The target is a DUF2796 domain-containing protein from an unclassified Nitrosomonas. Its binding site is a set of strands and adjoining loops, where hydrophobic side chains lie among polar and acidic ones. All structures here are models, so every effect on binding is a prediction rather than a measurement.

Target sequence: MYRKSIMTGWLLFFAASSCGAIASAEHPMHEPHVHGIAVLNIVLEKNEVHLTLESPAMNLLGFEHAPVTDEQKAVFRITQQTLTEATGLFTFPGANCQLQSSDIQMLEKQTHSDHDDHGHASEHADIHANYRFNCSQIQQLNDITTHLFAVFPGIQQIKAQWITSRSQGMKTLTPATNSLTIK

Starting binder sequence: MSEEKREKLEEIAHTIGNLTEQIERIRERMEEEGPTEFSERQLEVLERALAAAEKNYEDVLAQ

In silico complex, binder last:
């Protein structure tokens, strides 16, 4: 008479070895040079809203070098003007905000430059914007809406954080979810 | 400590970490290229935000 043996099988789905590569992935709200991603800091102080925007130039211009062609020069000029004027880039419902200052740094280089290198290394460039709004009704401010996705389609995500004297939060914004709540 | 408090402290710590790293990048650029009005204003805003986040961390910790 024969006996039936039962095999014990182990599940071979071991994807955990790739976890080491993911652990080497950065913790990067602060990754300024990932195409499609921008960083936005929102700081509420007294009656002011300060915004700092940091983005790869690719997201805003479609290139990361000084403009060469007439088309690139036109995009560069229009982009700088749009960022400087800030009209319609942010909405602060109920807070009665007015732009007090804007400062734009176009094409800040991200080089690991060898100062004596005569060859041109491939360079990445960022655009930085600093904004200060005075909001006479800042106590009414509950939500901030960005319109950056509509104005700059190259932006796919905005890693936003907000800080007040009493609280803070973070949110990844997308074209579908372009508002954050200040708590 | 409650789970809610632990989660809040972790969120604040992430904000602090992000601000610290942004500030370090700005300081490195200022060392390489020299300070400008732009970089000084940028740093000033972020350093005040960092101080506020650190205070909020301590306030939550003390609850």
């Amino acid at each position: 008479m024969y006996r039936k043996s039962i095999m014990t099988g182990w599940l071979l789905f071991f994807a955990a070895s790739s976890c080491g590569a993911i652990a080497s992935a950065e913790h990067p709200m602060h990754e300024p040079h990932v195409h499609g991603i921008a960083v936005l800091n929102i700081v509420l102080e007294k009656n002011e809203v300060h915004l700092t925007l940091e983005s790869p130039a690719m997201n805003l211009l479609g290139f990361e070098h000084a403009p060469v062609t007439d088309e690139q020069k036109a995009v560069f000029r229009i982009t700088q003007q749009t960022l400087t004027e800030a009209t319609g880039l942010f909405t602060f419902p109920g807070a009665n905000c007015q732009l007090q200052s804007s400062d734009i740094q176009m094409l800040e280089k991200q080089t690991h430059s060898d100062h004596d290198d005569h060859g041109h290394a491939s360079e990445h460039a960022d655009i930085h914007a600093n904004y200060r709004f005075n909001c006479s009704q800042i106590q009414q401010l509950n939500d901030i809406t960005t319109h950056l996705f509509a104005v700059f389609p190259g932006i796919q995500q905005i890693k936003a954080q907000w800080i007040t004297s009493r609280s803070q939060g973070m949110k990844t914004l997308t074209p579908a979810t372009n508002s954050l709540t200040i708590k | 400590m409650s789970e809610e408090k632990r989660e809040k402290l972790e969120e604040i710590a992430h904000t602090i970490g992000n601000l610290t790293e942004q500030i370090e990048r700005i300081r490195e650029r200022m060392e390489e290229e020299g300070p400008t009005e732009f970089s000084e204003r940028q740093l000033e805003v972020l350093e005040r935000a960092l101080a506020a986040a650190e205070k909020n961390y301590e306030d939550v910790l003390a609850q």

The binder lays two helices across the site. Helix 1 runs from target Q168 and M170 past N41 to E108, while helix 2 runs from target D103 and H128 over V43 to R166. Each design is compared with the parent sequence, the best one so far. Edits always refer to binder positions.

L46I+A49L, in helix 2, makes the design much less likely to bind, by the model. In the parent, L46 rests on target N41 and A49 fits against target V43 and I163. The variant has no reliable pose. Leucine may be too bulky for the alanine's space, or β-branched isoleucine may fit poorly at 46, but the pair cannot be separated.

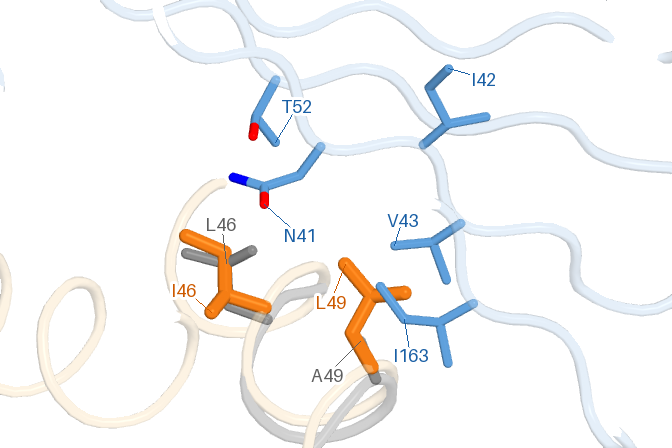
L46I+A49L is laid onto the parent's pose near target N41, V43 and I163, with old side chains gray, new ones orange and target residues blue. Each close-up shows one of several predicted models, with close polar atoms joined by dashes; some don't hold up in repeat predictions, and the text doesn't count them.

With Q42Y, also in helix 2, predicted binding becomes far less likely. The glutamine hydrogen-bonds to target H128, whereas the tyrosine variant cannot be placed with confidence. A rigid ring probably cannot reproduce the reach and geometry of the flexible amide.

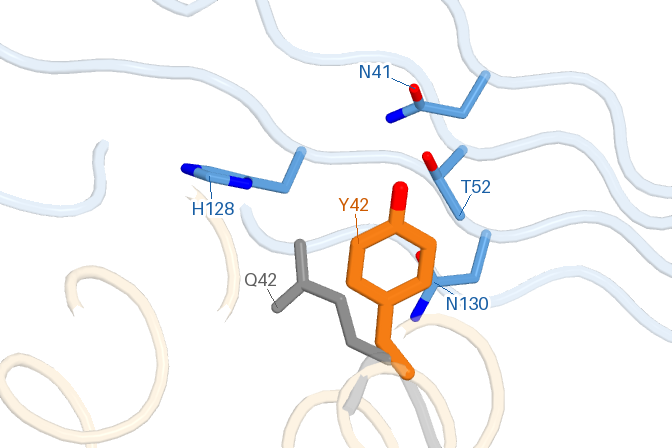
Q42Y is laid onto the parent's pose beside target N41, T52, H128 and N130.

E11K+R48E sharply lowers the modeled chance of binding. E11 in helix 1 only grazes target M170, but R48 in helix 2 packs against target E45 and forms a salt bridge with it. No dependable pose remains. Facing one carboxylate with another is a plausible cause, although E11K may contribute.

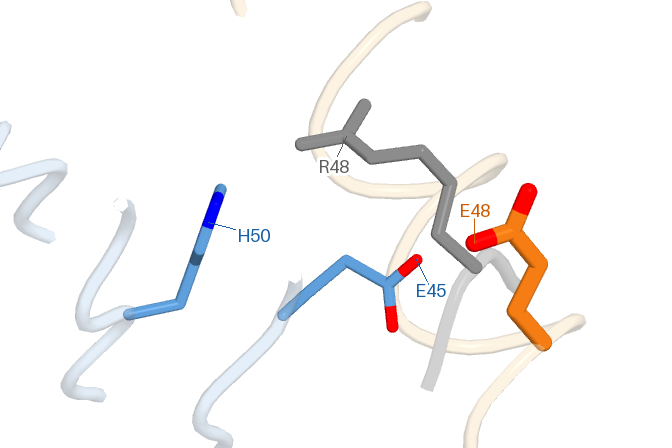
R48E is shown with target E45 and H50.

The model rates N18E, in helix 1, less likely to bind. The asparagine lightly brushes target M29, Q161 and M170, and the glutamate keeps only the touch on Q161. Such faint contacts do not explain the result well.

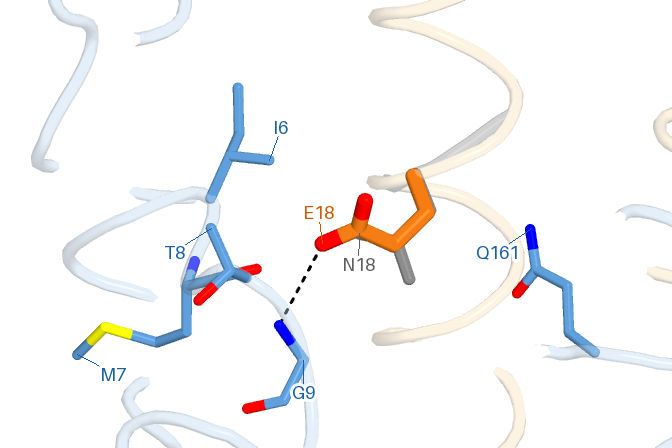
N18E is shown near target Q161, with the parent laid onto the new pose.

F38A+N56R, in helix 2, is far less likely to bind in the model. F38 covers target D103, I104, Q105, H128 and N130, while alanine scarcely reaches D103. N56 packs on target R166 and hydrogen-bonds to Q168. Arginine keeps these contacts and adds backbone hydrogen bonds at target T164, S165 and S167. The pose shifts, however: binder N18 replaces Q22 as the hydrogen-bond partner of target N41, and binder L19 and L46 lose their packing. The added bonds evidently do not offset the combined disruption.

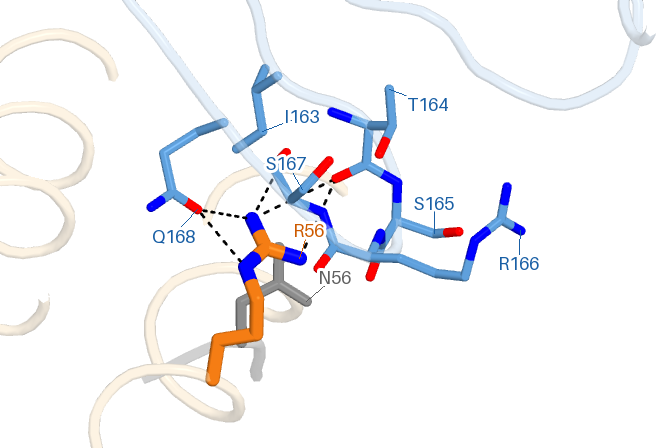
N56R is shown against target residues I163 through Q168.

E33Q, in helix 1, makes the design more likely to bind, by the model. E33 sits close to the like-charged target E108, whereas the neutral glutamine merely brushes target T111. With so little new contact, the gain probably comes from relieving repulsion. E33Q enters the parent sequence.

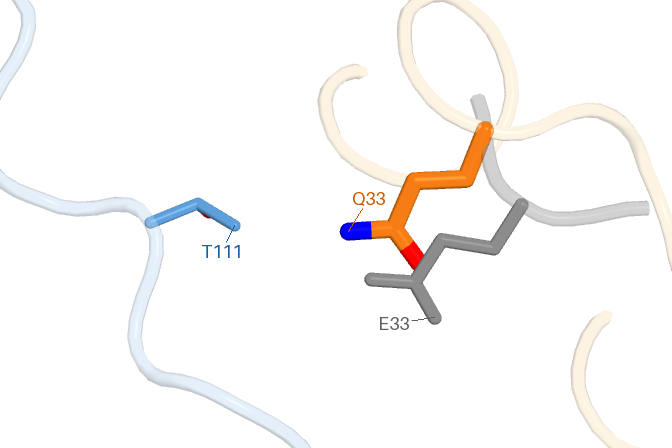
E33Q is shown beside target T111.

On this new parent, Q42Y leaves binding much less likely by prediction. The hydrogen bond from Q42 to target H128 again gives way to an unreliable pose, so removing the nearby repulsion does not rescue the tyrosine.

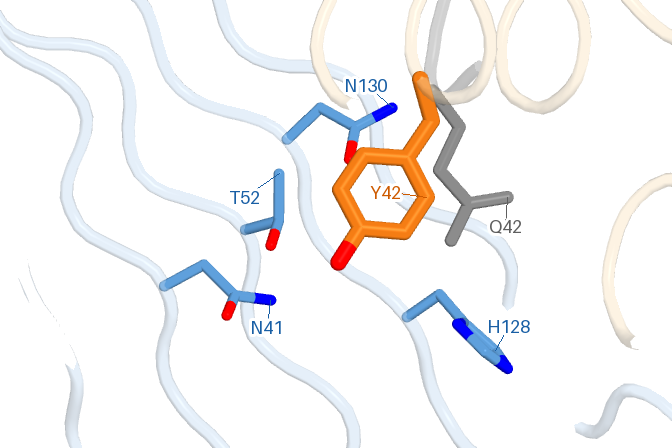
Q42Y is overlaid on the parent's pose near target N41, T52, H128 and N130.

F38A alone is less likely to bind, according to the model. Of the broad patch under the phenylalanine, alanine retains only target D103. The binder shifts and gains contacts along helix 1, but loses the salt bridges from R29 to target E108 and from R41 to target D103, along with the Q42 hydrogen bond. The ring appears to hold this end of the binder in position.

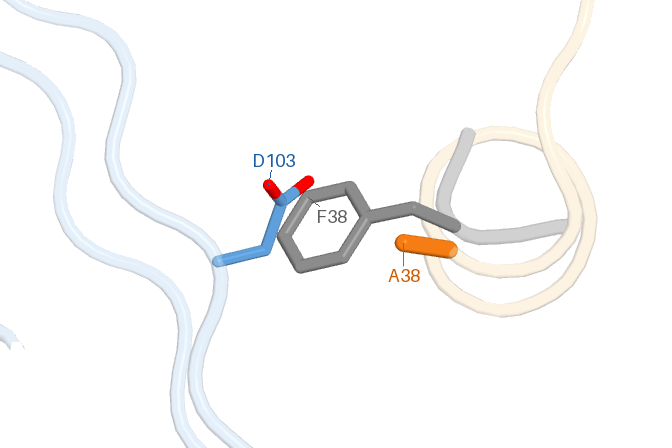
F38A is shown at target D103, with the parent laid onto the new pose.

A13E, in helix 1, leaves the predicted likelihood of binding essentially unchanged. Neither side chain makes a lasting contact with the target, which probably explains why the added charge is tolerated. The edit is not kept.

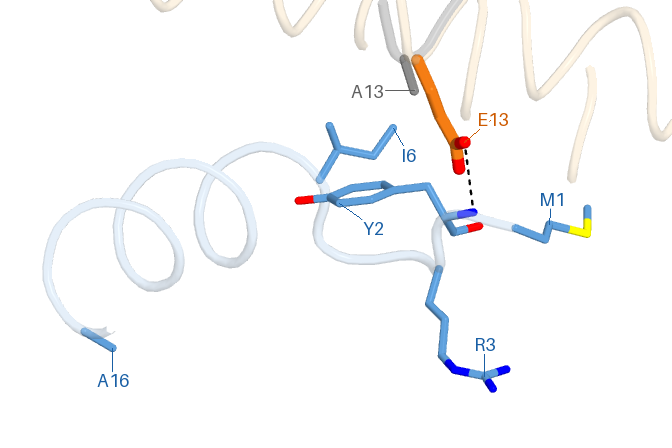
A13E is shown with target M1, Y2, R3, I6 and A16.

With E54M, in helix 2, the design is about as likely to bind as its parent, by the model. Binder E54 only skims target W10, and methionine finds no steady partner. The position appears peripheral, and the parent sequence stays as it is.

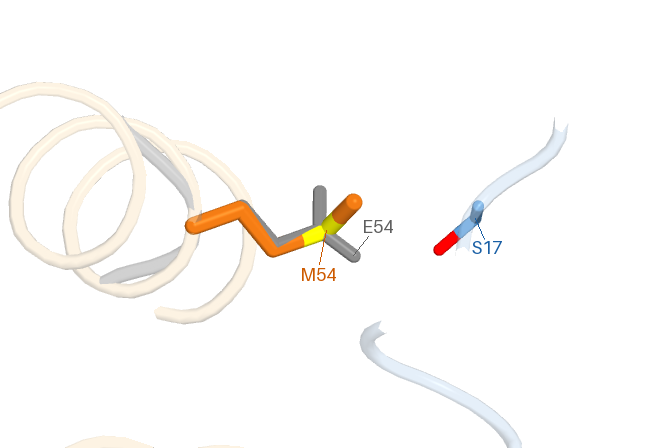
E54M is shown near target S17, with the parent laid onto the new pose.

R48Y raises the modeled likelihood of binding. Tyrosine gives up the arginine's salt bridge to target E45 but still packs on that residue, and it also reaches target V43. The salt bridge from binder R41 to target D103 drops out as well. Covering the hydrophobic valine with a ring seems to be worth more than these charge pairs. R48Y joins E33Q in the parent sequence.

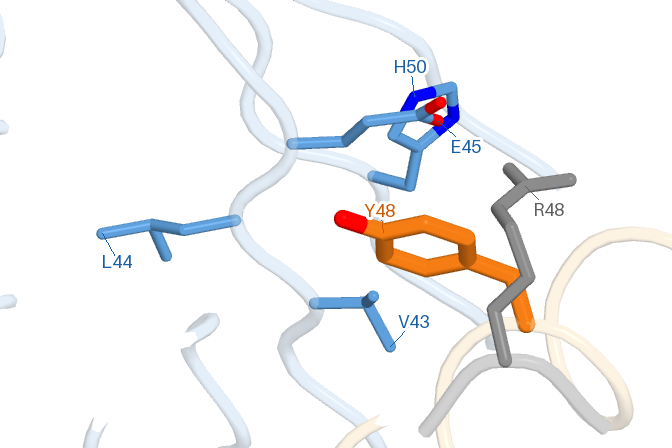
R48Y is shown with target V43, L44, E45 and H50.

N56R on its own makes binding far less likely in the model. In the current parent, N56 hydrogen-bonds to target Q168 and the backbone of T164, and packs on R166. The arginine variant has no trustworthy pose. Although arginine formed hydrogen bonds here alongside F38A, its length and its charge next to target R166 may suit this loop poorly.

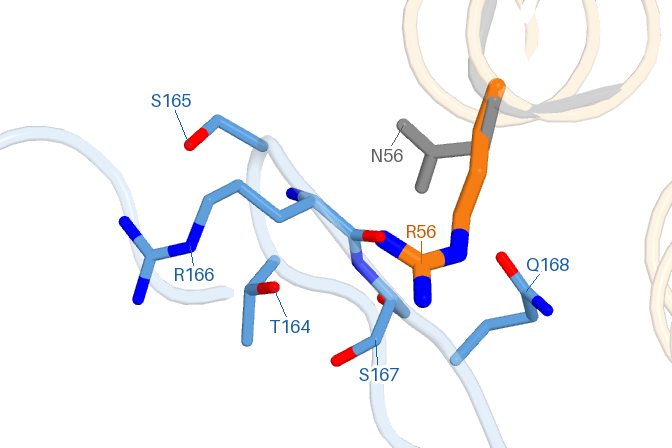
N56R is laid onto the parent's pose beside target residues T164 through Q168.

Added to the parent carrying E33Q+R48Y, Q42Y is much less likely to bind, by the model. This time a pose is available: tyrosine packs on target T52 and N130, but the hydrogen bond to H128 is gone and binder L46 leaves target N41. The ring seems to find room only at the expense of existing contacts.

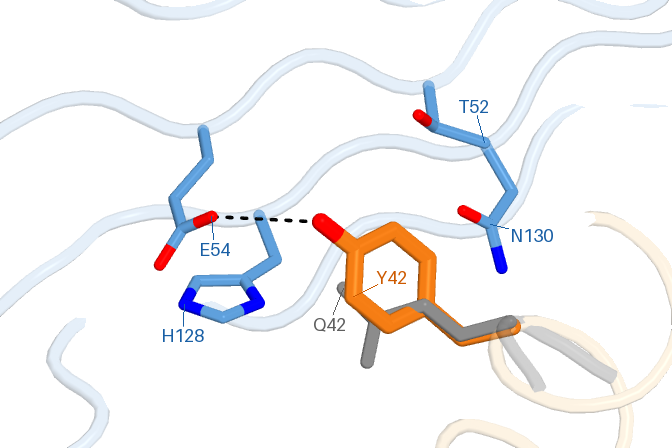
Q42Y is shown among target T52, E54, H128 and N130.

F38A on the same parent cuts the predicted chance of binding steeply. The phenylalanine's footprint again shrinks to target D103, the pose moves, and binder L46 loses target N41. Tyrosine at 48 evidently cannot make up for the missing ring at 38.

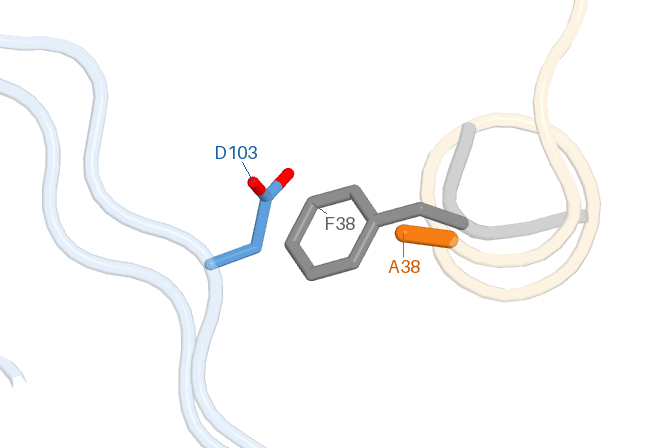
F38A appears next to target D103, with the parent overlaid on the new pose.

For N18M+L19T, in helix 1, the model finds binding far less likely. N18 hydrogen-bonds to target Q161 in this parent, and L19 packs on target I163. Methionine only grazes target Q161 and M170, while threonine bonds to Q161 and no longer covers I163. The pose shifts, and binder E21 gains a hydrogen bond to target H30. Lost hydrophobic packing may outweigh the new polar contacts, but neither edit is tested alone.

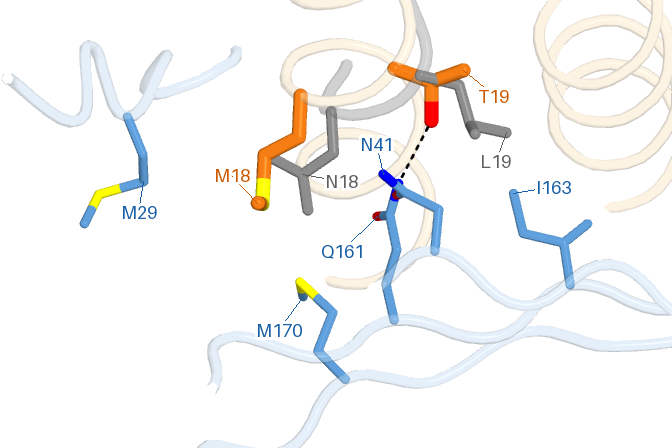
N18M+L19T is shown with target M29, N41, Q161, I163 and M170.

E11I+T15I, in helix 1, yields a design that the model considers more likely to bind. E11 has no steady contact in this parent, and I11 just reaches target M170. T15 packs on target I163 and Q168, and I15 extends that packing to G169 and M170. Replacing a hydroxyl with a larger nonpolar group plausibly suits this hydrophobic stretch, though the gain belongs to the pair. Both edits are carried forward.

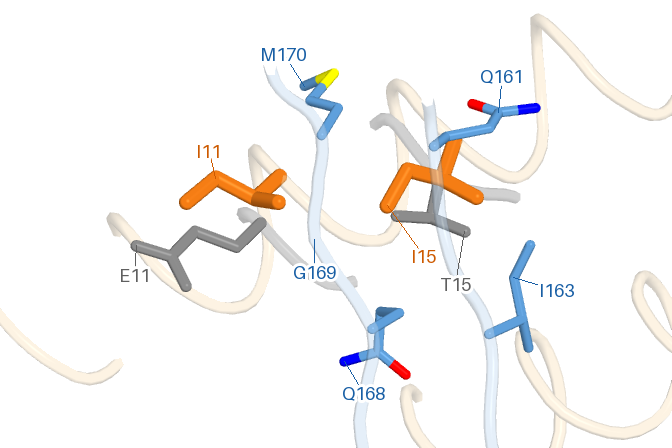
E11I+T15I is shown against target Q161, I163, Q168, G169 and M170.

F38M reduces the modeled likelihood of binding. Like alanine, methionine keeps only target D103 from the phenylalanine's patch. The pose shifts, binder Q42 switches its hydrogen bond from target H128 to N130, and binder L46 loses target N41. Hydrophobicity alone seems insufficient here without the broad, flat ring.

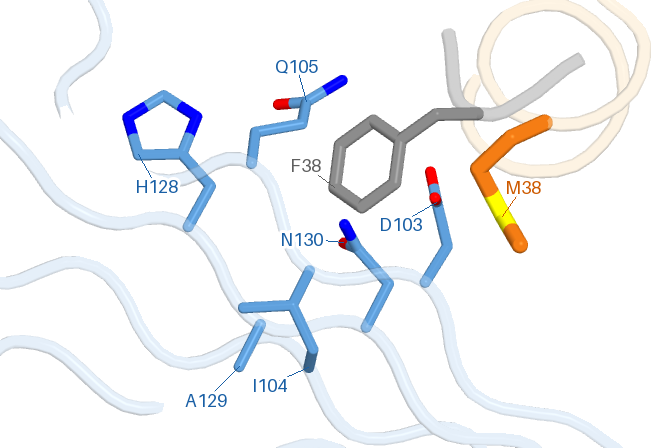
F38M is shown with target D103, I104, Q105, H128, A129 and N130.

The best design overall carries E11I+T15I+E33Q+R48Y. By the model, it is far more likely to bind than the starting binder, and its interface is predicted with confidence.

Final binder sequence: MSEEKREKLEIIAHIIGNLTEQIERIRERMEEQGPTEFSERQLEVLEYALAAAEKNYEDVLAQ

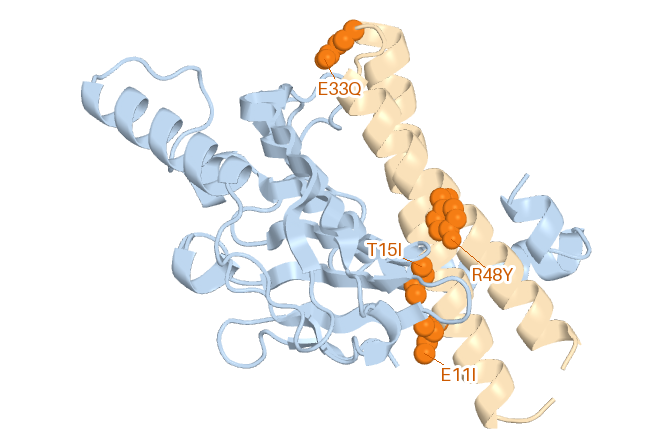
The final complex shows the target in pale blue, the binder in pale orange and the side chains that differ from the start as orange spheres.

For this target, the predictions favor nonpolar cover on the strands, framed by well-fitted polar contacts. On helix 2, they favor phenylalanine at 38 over the target patch from D103 to N130, and tyrosine at 48 over target V43 and E45. Glutamine at 42 and asparagine at 56 supply hydrogen bonds to target H128 and the T164–Q168 stretch. On helix 1, they favor isoleucines at 11 and 15 together, toward target I163 and M170, with an amide at 18 near target Q161 and a neutral residue at 33 near target E108.

Binder L19, L46 and A49 are best retained, although each was changed only as part of a pair. The final model also keeps a hydrogen bond from binder Q22 to target N41, and salt bridges from binder R25, R29 and R41 to target E54, E108 and D103, respectively; none of these binder positions was edited. Binder positions 13 and 54 tolerate the edits tried. The predictions argue against losing the ring at 38, placing tyrosine at 42 or arginine at 56, and putting glutamate at 18, 33 or, less certainly, 48.